# Substitutions in a minibinder against ester cyclase

The target is an ester cyclase from the Terrabacteria group.

Target sequence: MGGDSLLERWFAAGDEGDLDAFDDLLHPDVVVHAPMGLSTEGPDAEKAVWRDALRAMPDIRHDLQEVISLGSTIAARAVVTGTLQGDFAGISANGKSFRIDQGLFAHVREDKIVEAWEIADTASLLRQLGALPE

Starting binder sequence: SDDDLTFSADDSDEELERKKKARLAQAFSALGEEDLAEEYKRLLEAGEFKNADEAMEAGKQILLDAGDEEAAESLKMLYKFMVRMFKIRLGR

This is the structural model for those sequences.
């Protein structure tokens, strides 16, 4: 059944490297609130992050576990995995893998995501990749 | 101080540096004791540092002087991660 939410379709397109699909899923004025208080505007910022992530971690996966839709809000928990095969965000490639939970919330307008929150423990990610001490 | 740290393509270099310093203060607060974090925030807001890189090095030294080598290294790594993510998302 093709009843996937916009949030599921967005992260599946990202994991598959189909970044042009973001223009069908994200509103042109989308605001994405990323971890560490980093918020950006527009789909191109998301495409840039995913493009670099896929380059550095070709096996990256966002496996959505619970997806709840109510009205114009979609919420989910994802299990995120990947292996650091290329340099990423100041961390030298080292072949380490990570597994984290990520919280996701999205607001929908005009059948596109217009605002999203990505909640993840950045310190845990960096520790698993060997960039922060235990 | 600007509590809305949403970044815009139209941000001046000065505005971008101010927002980087604000997020650096947040990272320091997560790593350091409250008194040190309050003083560091005051130094940042007073314009004590000419750019965010200088502010990061000063924050690292404050933590080292307090005897917390792990926090100092963590501040550096969190800052580097943030700055690289800025370059990826904004091209700057």
């Amino acid at each position: 059944m093709g009843g996937d939410s916009l949030l599921e379709r967005w992260f599946a397109a990202g994991d598959e490297g189909d970044l042009d699909a973001f223009d069908d899923l994200l509103h042109p004025d989308v605001v994405v609130h990323a971890p560490m208080g980093l918020s950006t505007e527009g789909p191109d910022a998301e495409k840039a992050v995913w493009r670099d992530a896929l380059r550095a971690m070709p096996d990256i996966r966002h496996d959505l576990q619970e997806v709840i839709s109510l009205g114009s809000t979609i919420a989910a928990r994802a299990v995120v995995t990947g292996t650091l095969q290329g340099d990423f965000a100041g961390i030298s490639a080292n072949g380490k893998s990570f597994r984290i939970d990520q919280g996701l919330f999205a607001h929908v307008r005009e059948d596109k995501i217009v605002e999203a929150w990505e909640i993840a423990d950045t310190a845990s990610l960096l520790r698993q990749l060997g960039a922060l001490p235990e | 101080s600007d509590d809305d740290l949403t970044f815009s393509a139209d941000d001046s270099d000065e505005e971008l540096e101010r927002k980087k310093k604000a997020r650096l203060a947040q990272a320091f607060s997560a790593l350091g004791e409250e008194d040190l974090a309050e003083e560091y925030k005051r130094l940042l807001e007073a314009g004590e540092f000419k750019n965010a890189d200088e502010a990061m090095e000063a924050g690292k030294q404050i933590l080292l002087d307090a005897g917390d080598e792990e926090a100092a290294e963590s501040l550096k790594m969190l800052y580097k991660f943030m700055v690289r993510m800025f370059k990826i998302r904004l091209g700057r």

All structures and binding effects described here are computed predictions, not measurements.

## Trial 1: Phe86→Leu/Arg89→Asn

Problem: In the binder's fourth helix, Phe86 touches target Leu38, while Arg89 lies against target Ala34, Leu38, Thr40 and Val49 and forms a salt bridge with Glu46. With Phe86→Leu/Arg89→Asn, does the binder become less sticky?

Solution: Yes, it is predicted to be far less sticky, and the starting design stays. No reliable bound structure emerges. Both side chains shrink, so either could be responsible.

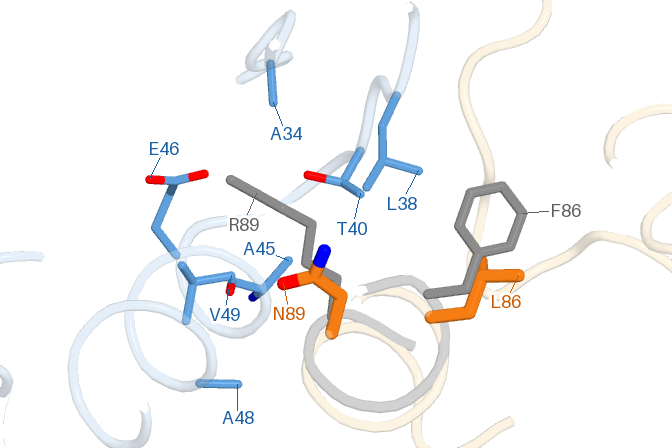
Phe86→Leu/Arg89→Asn overlaid on the earlier pose near target Leu38 and Glu46, with old side chains gray, new ones orange and target residues blue. Each close-up shows one of several predicted models, with close polar atoms joined by dashes; some don't hold up in repeat predictions, and the text doesn't count them.

## Trial 2: Arg23→Tyr

Problem: Arg23, in the binder's first helix, hydrogen-bonds to the backbone of target Met36. True or false: with Arg23→Tyr, the binder no longer binds as well.

Solution: True; predicted binding is much weaker. The binder's placement becomes uncertain, perhaps because a rigid ring cannot reproduce arginine's hydrogen bond.

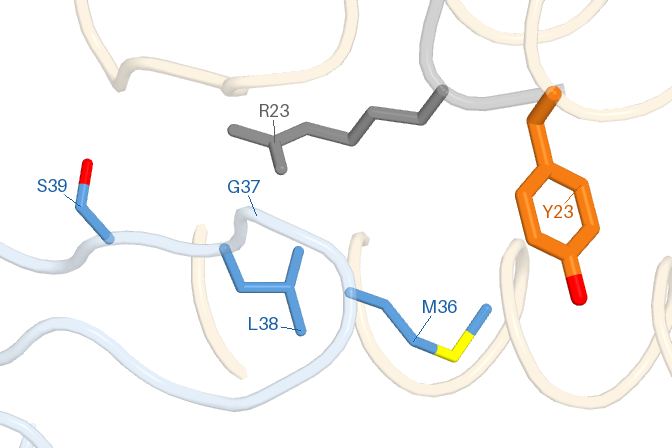
Arg23→Tyr beside target Met36 and Gly37.

## Trial 3: Ser74→Asp/Met85→Leu

Problem: In the binder's fourth helix, Ser74 grazes target Leu132 and Pro133, and Met85 rests on target Phe88 and Ala89. Is the Ser74→Asp/Met85→Leu variant a weaker or stronger partner?

Solution: Far weaker, the prediction suggests, with no dependable binding arrangement. Either the added charge or leucine's shorter, branched shape may suit these nonpolar loop residues poorly.

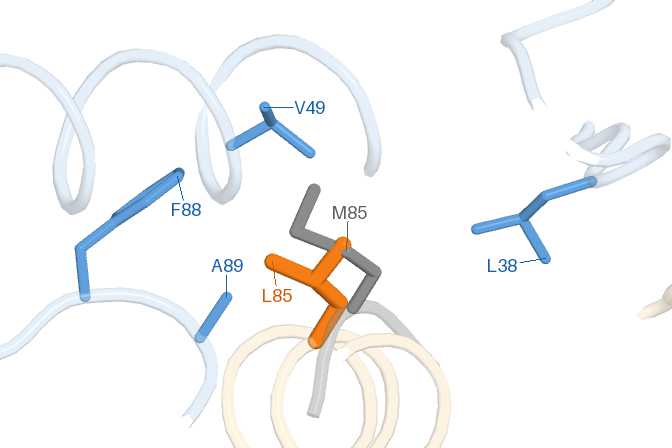
Met85→Leu overlaid on the earlier pose near target Phe88 and Ala89.

## Trial 4: Met82→Glu

Problem: Binder Met82, in the fourth helix, leans against target Met36. Assess whether Met82→Glu damages binding.

Solution: It does; modelled binding suffers badly, and no clear pose remains. Burying a carboxylate beside methionine probably strips away its water without offering a polar partner in return.

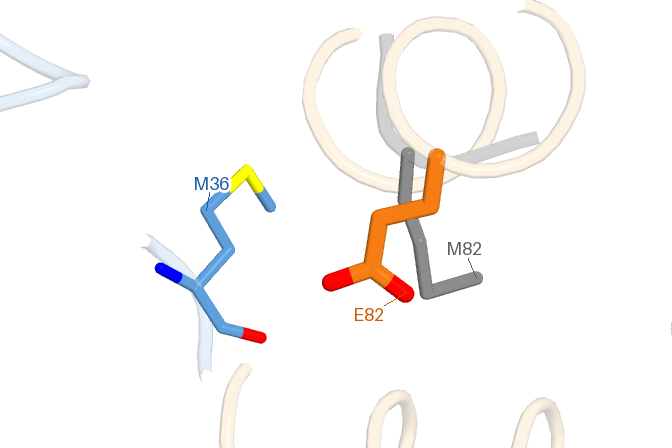
Met82→Glu overlaid on the earlier pose beside target Met36.

## Trial 5: Phe86→Ile

Problem: Binder Phe86 sets its ring against target Leu38. Determine whether binding rises after Phe86→Ile.

Solution: Yes, predicted binding rises, making this the best design so far. Ile86 keeps the Leu38 contact, while binder Met85 gains target Met36 and binder Ile88 gains target Ala89. Binder Thr6 shifts from target Ser39 to Gly37, and binder Phe7 loses its backbone hydrogen bond to Ser39. Isoleucine's shape may let its neighbours settle closer.

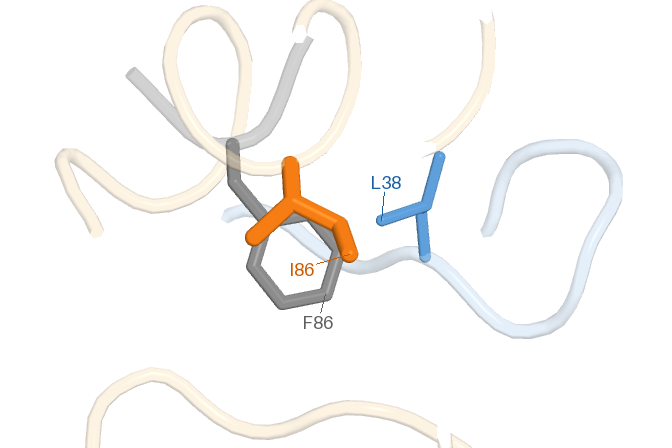
Phe86→Ile beside target Leu38.

## Trial 6: Thr6→Gln/Glu70→Met

Problem: Thr6, in a binder loop, touches target Gly37, and Glu70, in the fourth helix, touches target Pro133. Does Thr6→Gln/Glu70→Met reduce binding?

Solution: No, computed binding holds about level, and the pair is not kept. Gln6 only brushes Gly37, while Met70 still meets Pro133. Both positions may tolerate these side chains, or their effects may cancel.

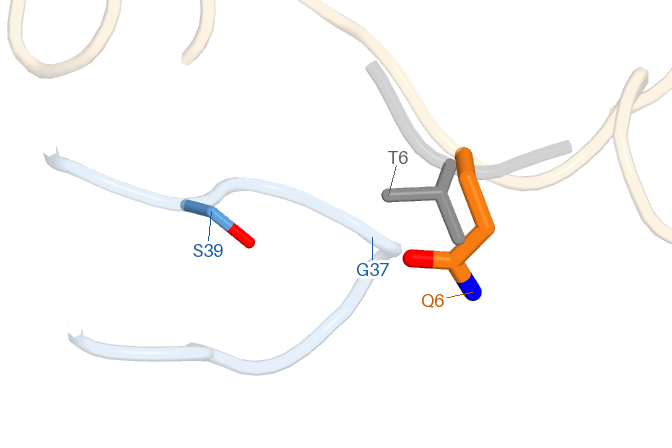
Thr6→Gln near target Gly37 and Ser39.

## Trial 7: Arg89→Leu

Problem: Binder Arg89 spans target Ala34, Leu38, Thr40 and Val49 and pairs with Glu46. With Arg89→Leu, does the binder become less sticky?

Solution: Yes, it is expected to be far less sticky, and it cannot be placed reliably. Leucine gives up the salt bridge and is probably too small to compensate by covering this broad patch.

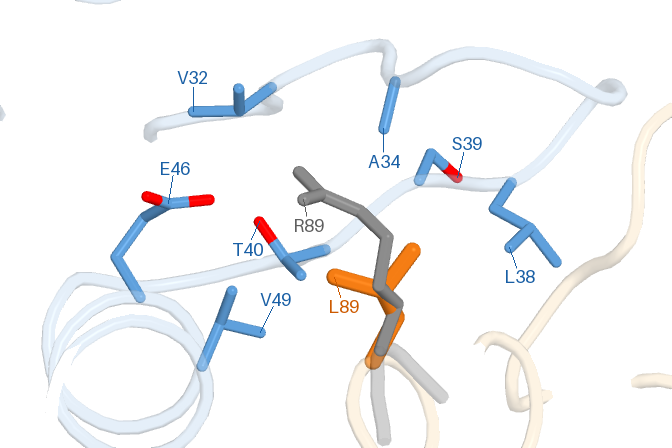
Arg89→Leu among target Ala34, Leu38, Thr40, Glu46 and Val49.

## Trial 8: Lys80→Thr

Problem: Binder Lys80, in the fourth helix, lies against target Gly90 and hydrogen-bonds to its backbone. True or false: with Lys80→Thr, the binder no longer binds as well as the best design so far.

Solution: False; it is predicted to bind better, and the substitution carries forward. Thr80 only skims target Ala89 and Gly90, so the contacts do not explain the gain.

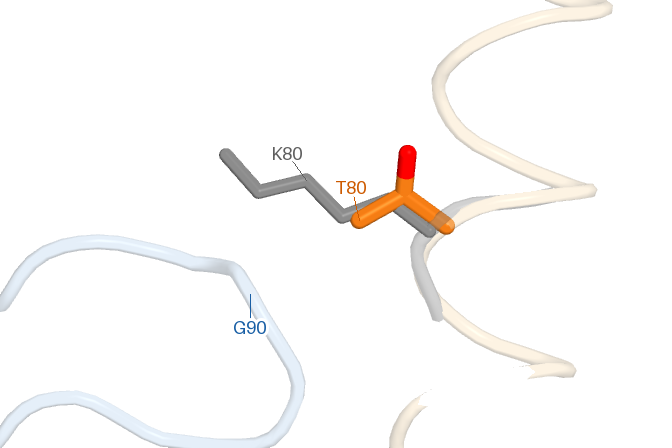
Lys80→Thr beside target Gly90.

## Trial 9: Arg23→Ile

Problem: Binder Arg23 now presses against target Met36 as well as hydrogen-bonding to its backbone. Is the Arg23→Ile variant a weaker or stronger partner?

Solution: Much weaker, according to the prediction. Ile23 makes no lasting target contact and, among other shifts, binder Phe81 loses Met36. Isoleucine is short and its side chain cannot donate a hydrogen bond, which likely leaves this target loop poorly held.

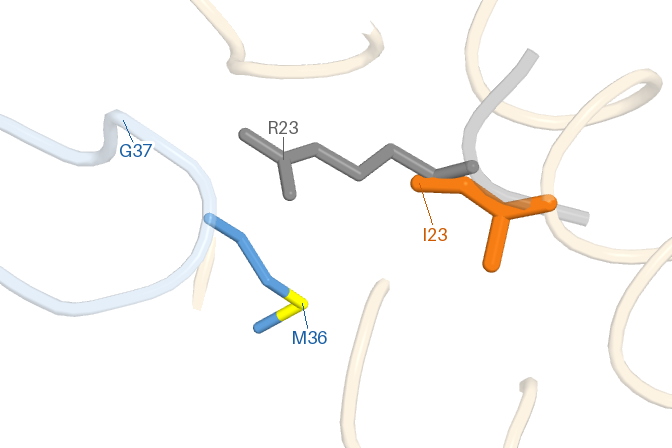
Arg23→Ile near target Met36 and Gly37.

## Trial 10: Phe81→Arg

Problem: Binder Phe81, in the fourth helix, nestles among target Met36, Ala89, Thr122 and Leu126. Assess whether Phe81→Arg damages binding.

Solution: It does; predicted binding suffers severely, with no convincing complex. This largely nonpolar pocket probably welcomes an aromatic ring but offers little to stabilize a buried charge.

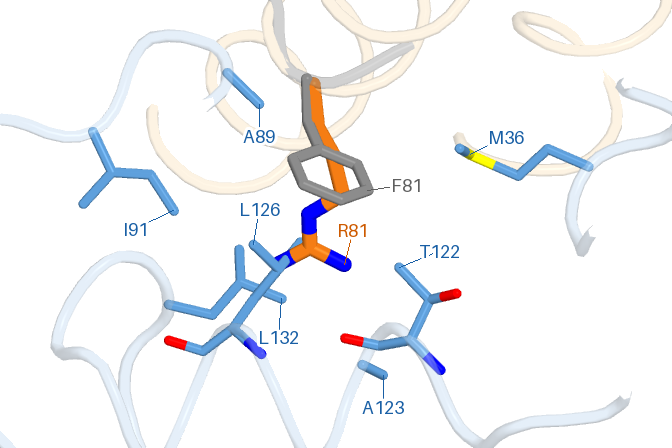
Phe81→Arg overlaid on the earlier pose among target Met36, Ala89, Thr122 and Leu126.

## Trial 11: Phe81→Glu/Arg89→Glu

Problem: Binder Phe81 sits between target Met36 and Leu126, and binder Arg89 pairs with target Glu46. Determine whether binding rises after Phe81→Glu/Arg89→Glu.

Solution: No, computed binding falls steeply, and the pose is unresolved. One carboxylate would enter a nonpolar pocket and the other could repel Glu46, though their effects cannot be separated here.

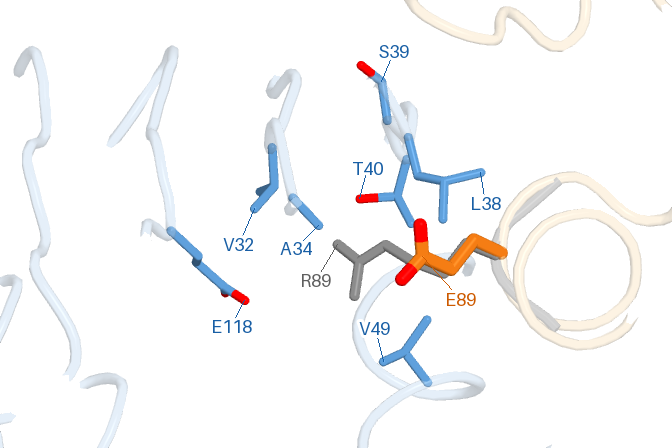
Arg89→Glu overlaid on the earlier pose near target Leu38, Thr40 and Val49.

## Trial 12: Arg23→Lys/Leu78→Tyr

Problem: Binder Arg23 hydrogen-bonds to target Met36, and Leu78, in the binder's fourth helix, contacts target Leu132. Does Arg23→Lys/Leu78→Tyr reduce binding?

Solution: Yes, it greatly reduces predicted binding. Lys23 touches Met36 without the hydrogen bond, and Tyr78 meets Met36 instead of Leu132. Binder Met82 gains contact with Met36 as binder Met85 loses it. The missing bond, crowding by tyrosine, or both may be responsible.

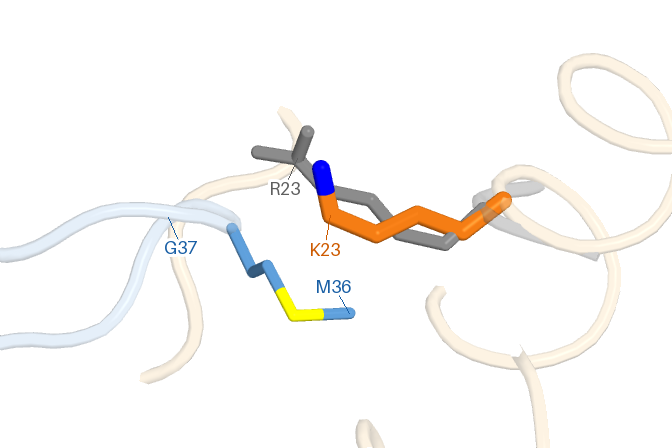
Arg23→Lys beside target Met36 and Gly37.

## Trial 13: Phe7→His/Met82→Lys

Problem: Phe7, in a binder loop, rests on target Leu38 and shares a backbone hydrogen bond with target Gly37. Binder Met82 now only grazes target Met36. With Phe7→His/Met82→Lys, does the binder become less sticky?

Solution: Yes, far less sticky in the prediction, which yields no trustworthy placement. Both substitutions bring polar groups to nonpolar surfaces. Lys82 may repeat the trouble with Glu82, but His7 could also contribute.

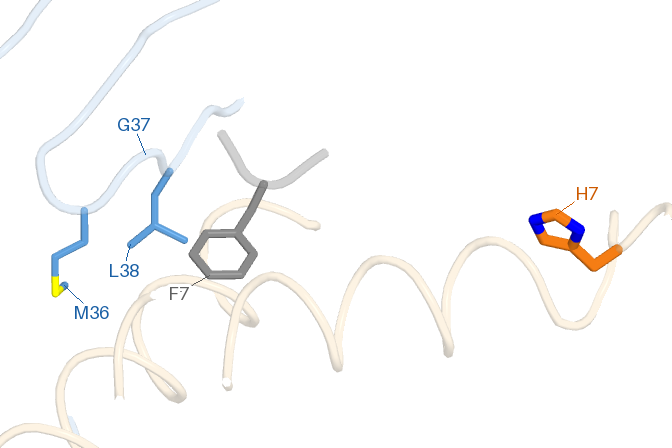
Phe7→His overlaid on the earlier pose near target Gly37 and Leu38.

## Trial 14: Glu70→Asn

Problem: Binder Glu70 lies against target Pro133. True or false: with Glu70→Asn, the binder no longer binds as well as the best design so far.

Solution: True, it is expected to bind less well. Asn70 still touches Pro133, so the contacts leave the loss unexplained. Since the earlier Met70 variant holds level, length may matter more than charge.

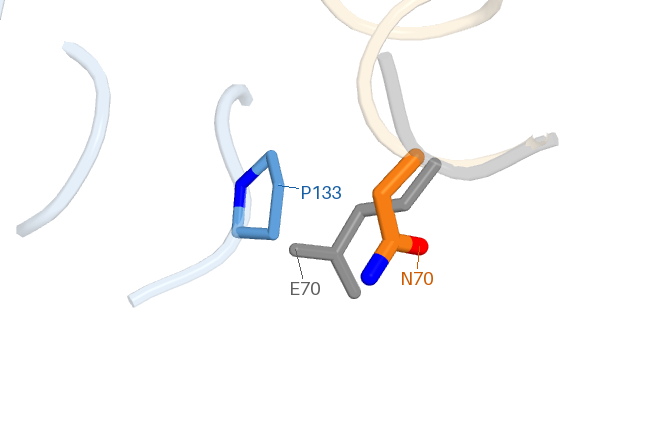
Glu70→Asn beside target Pro133.

## Trial 15: Arg84→Tyr/Met85→Lys

Problem: In the binder's fourth helix, Arg84 touches target Ala89 and Gly90, and Met85 touches target Met36, Phe88 and Ala89. Is the Arg84→Tyr/Met85→Lys variant a weaker or stronger partner?

Solution: Far weaker, as modelled. Tyr84 hydrogen-bonds to target Asp52 and meets Phe88 and Ala89, but Lys85 abandons methionine's partners for target Leu38. The lost nonpolar packing plausibly outweighs the new bond, although neither substitution is tested alone.

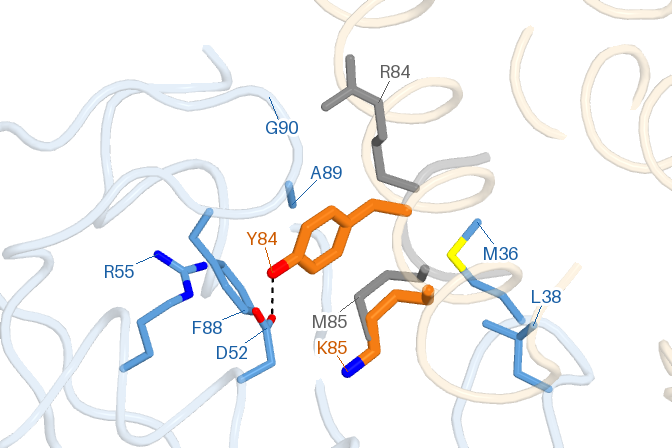
Arg84→Tyr/Met85→Lys near target Leu38, Asp52, Phe88 and Ala89.

## Trial 16: Met77→Leu/Phe81→Val

Problem: In the binder's fourth helix, Met77 contacts target Ala131, and Phe81 reaches target Met36, Ala89, Thr122 and Leu126. Assess whether Met77→Leu/Phe81→Val damages binding.

Solution: It does; computed binding suffers heavily, leaving the bound arrangement in doubt. Both replacements are nonpolar, so size and shape seem to matter. Valine probably underfills the pocket, though Leu77 may share the blame.

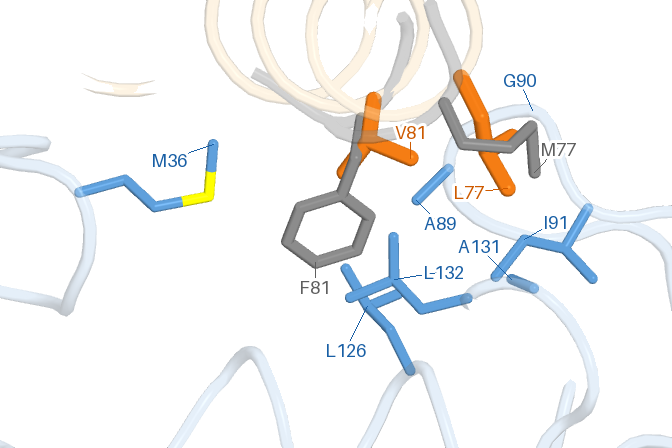
Met77→Leu/Phe81→Val overlaid on the earlier pose near target Met36, Leu126 and Ala131.

## Trial 17: Phe7→Leu

Problem: Binder Phe7 covers target Leu38 and bonds through its backbone to target Gly37. Determine whether binding rises after Phe7→Leu.

Solution: No, predicted binding stays roughly flat, so Phe7 remains. Leu7 keeps both interactions and adds a backbone hydrogen bond to target Ser39, while binder Ile86 loses Leu38. Backbone pairing and a nonpolar side chain apparently suffice here.

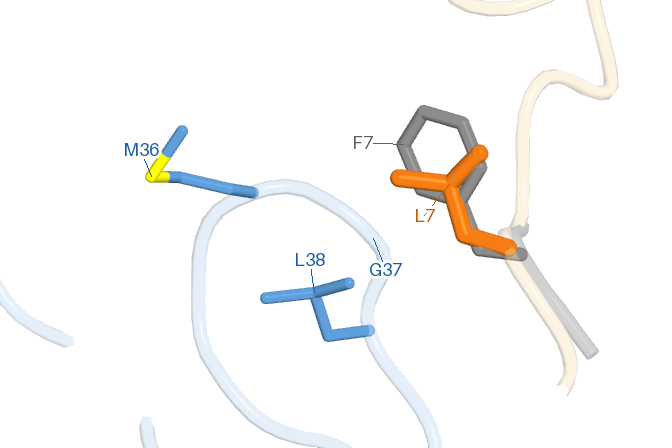
Phe7→Leu beside target Gly37 and Leu38.

## Trial 18: Arg84→Gly

Problem: Binder Arg84 lies across target Ala89 and Gly90. Does Arg84→Gly reduce binding?

Solution: No, it increases modelled binding and is kept. Gly84 hardly reaches Ala89, but binder Thr80 now meets target Gly90, and binder Ile88 meets target Phe88. Glycine usually destabilizes helices, yet removing bulk here may let the target loop approach more closely.

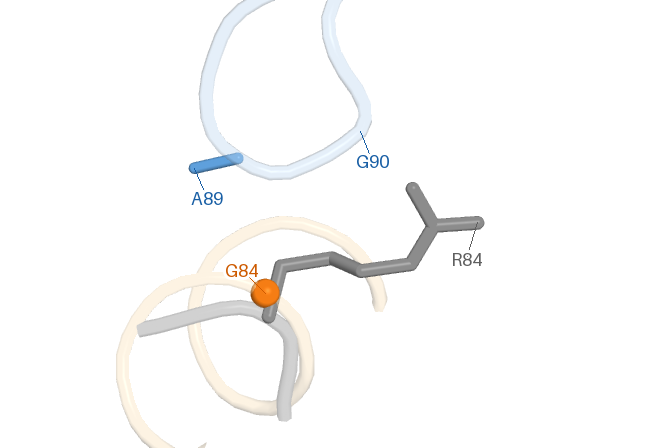
Arg84→Gly near target Ala89 and Gly90.

## Trial 19: Leu16→Val/Arg89→Phe

Problem: Leu16, in the binder's first helix, has no stable target contact. Binder Arg89 covers target Ala34, Leu38, Thr40 and Val49 and pairs with Glu46. With Leu16→Val/Arg89→Phe, does the binder become less sticky?

Solution: No, it is predicted to become stickier, and both substitutions stay. Phe89 loses the salt bridge but keeps the other partners and adds target Ser39, while binder Ile86 loses Leu38. A broad ring may cover this patch where leucine cannot, although Val16 and the substitutions kept since the leucine trial could contribute.

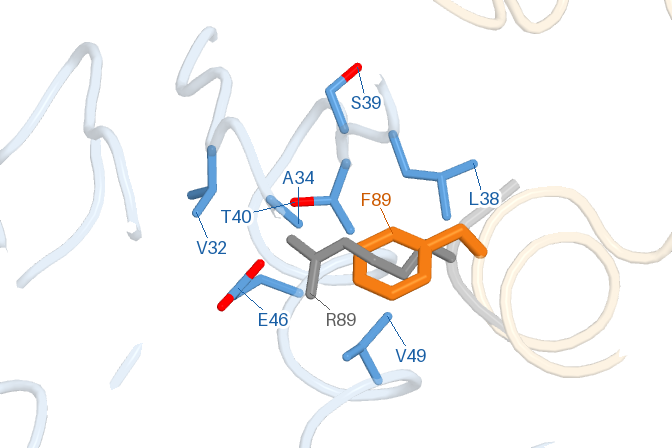
Arg89→Phe among target Ala34, Leu38, Ser39, Thr40 and Val49.

## The final design and what the target wants

The best design overall carries Leu16→Val/Lys80→Thr/Arg84→Gly/Phe86→Ile/Arg89→Phe. It is predicted to bind far better than the start, with a confidently modelled interface.

Final binder sequence: SDDDLTFSADDSDEEVERKKKARLAQAFSALGEEDLAEEYKRLLEAGEFKNADEAMEAGKQILLDAGDEEAAESLKMLYTFMVGMIKIFLGR

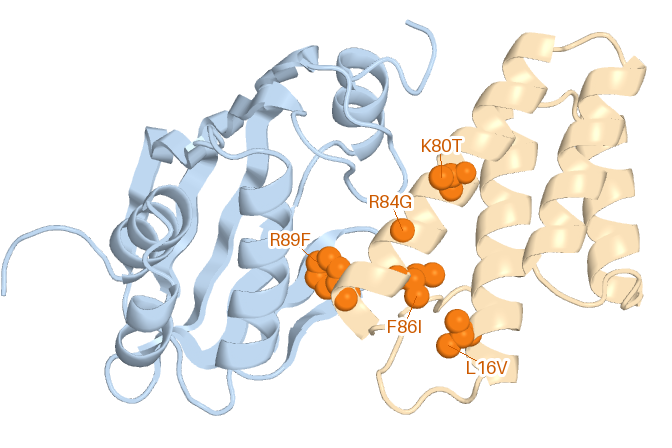
The final complex, with the target pale blue, the binder pale orange and side chains that differ from the start as orange spheres.

The predictions favor a largely nonpolar face on the binder's fourth helix. Phe81 fills the pocket lined by target Met36, Phe88, Ala89, Ile91, Thr122 and Leu126, supported by binder Met82, Met85 and Ile88. Binder position 89 suits a large side chain over target Leu38, Thr40 and Val49, with phenylalanine in the best design. From the first helix, they favor Arg23, which hydrogen-bonds to the backbone of target Met36.

Around this core, they favor small residues at binder positions 80 and 84, isoleucine at 86, a long side chain at 70, and phenylalanine or leucine at 7. They disfavor charge at binder positions 81 and 82, leucine at 89 and every tested replacement of Arg23. Paired substitutions also suggest, less certainly, avoiding a small residue at 81 or replacing Met85.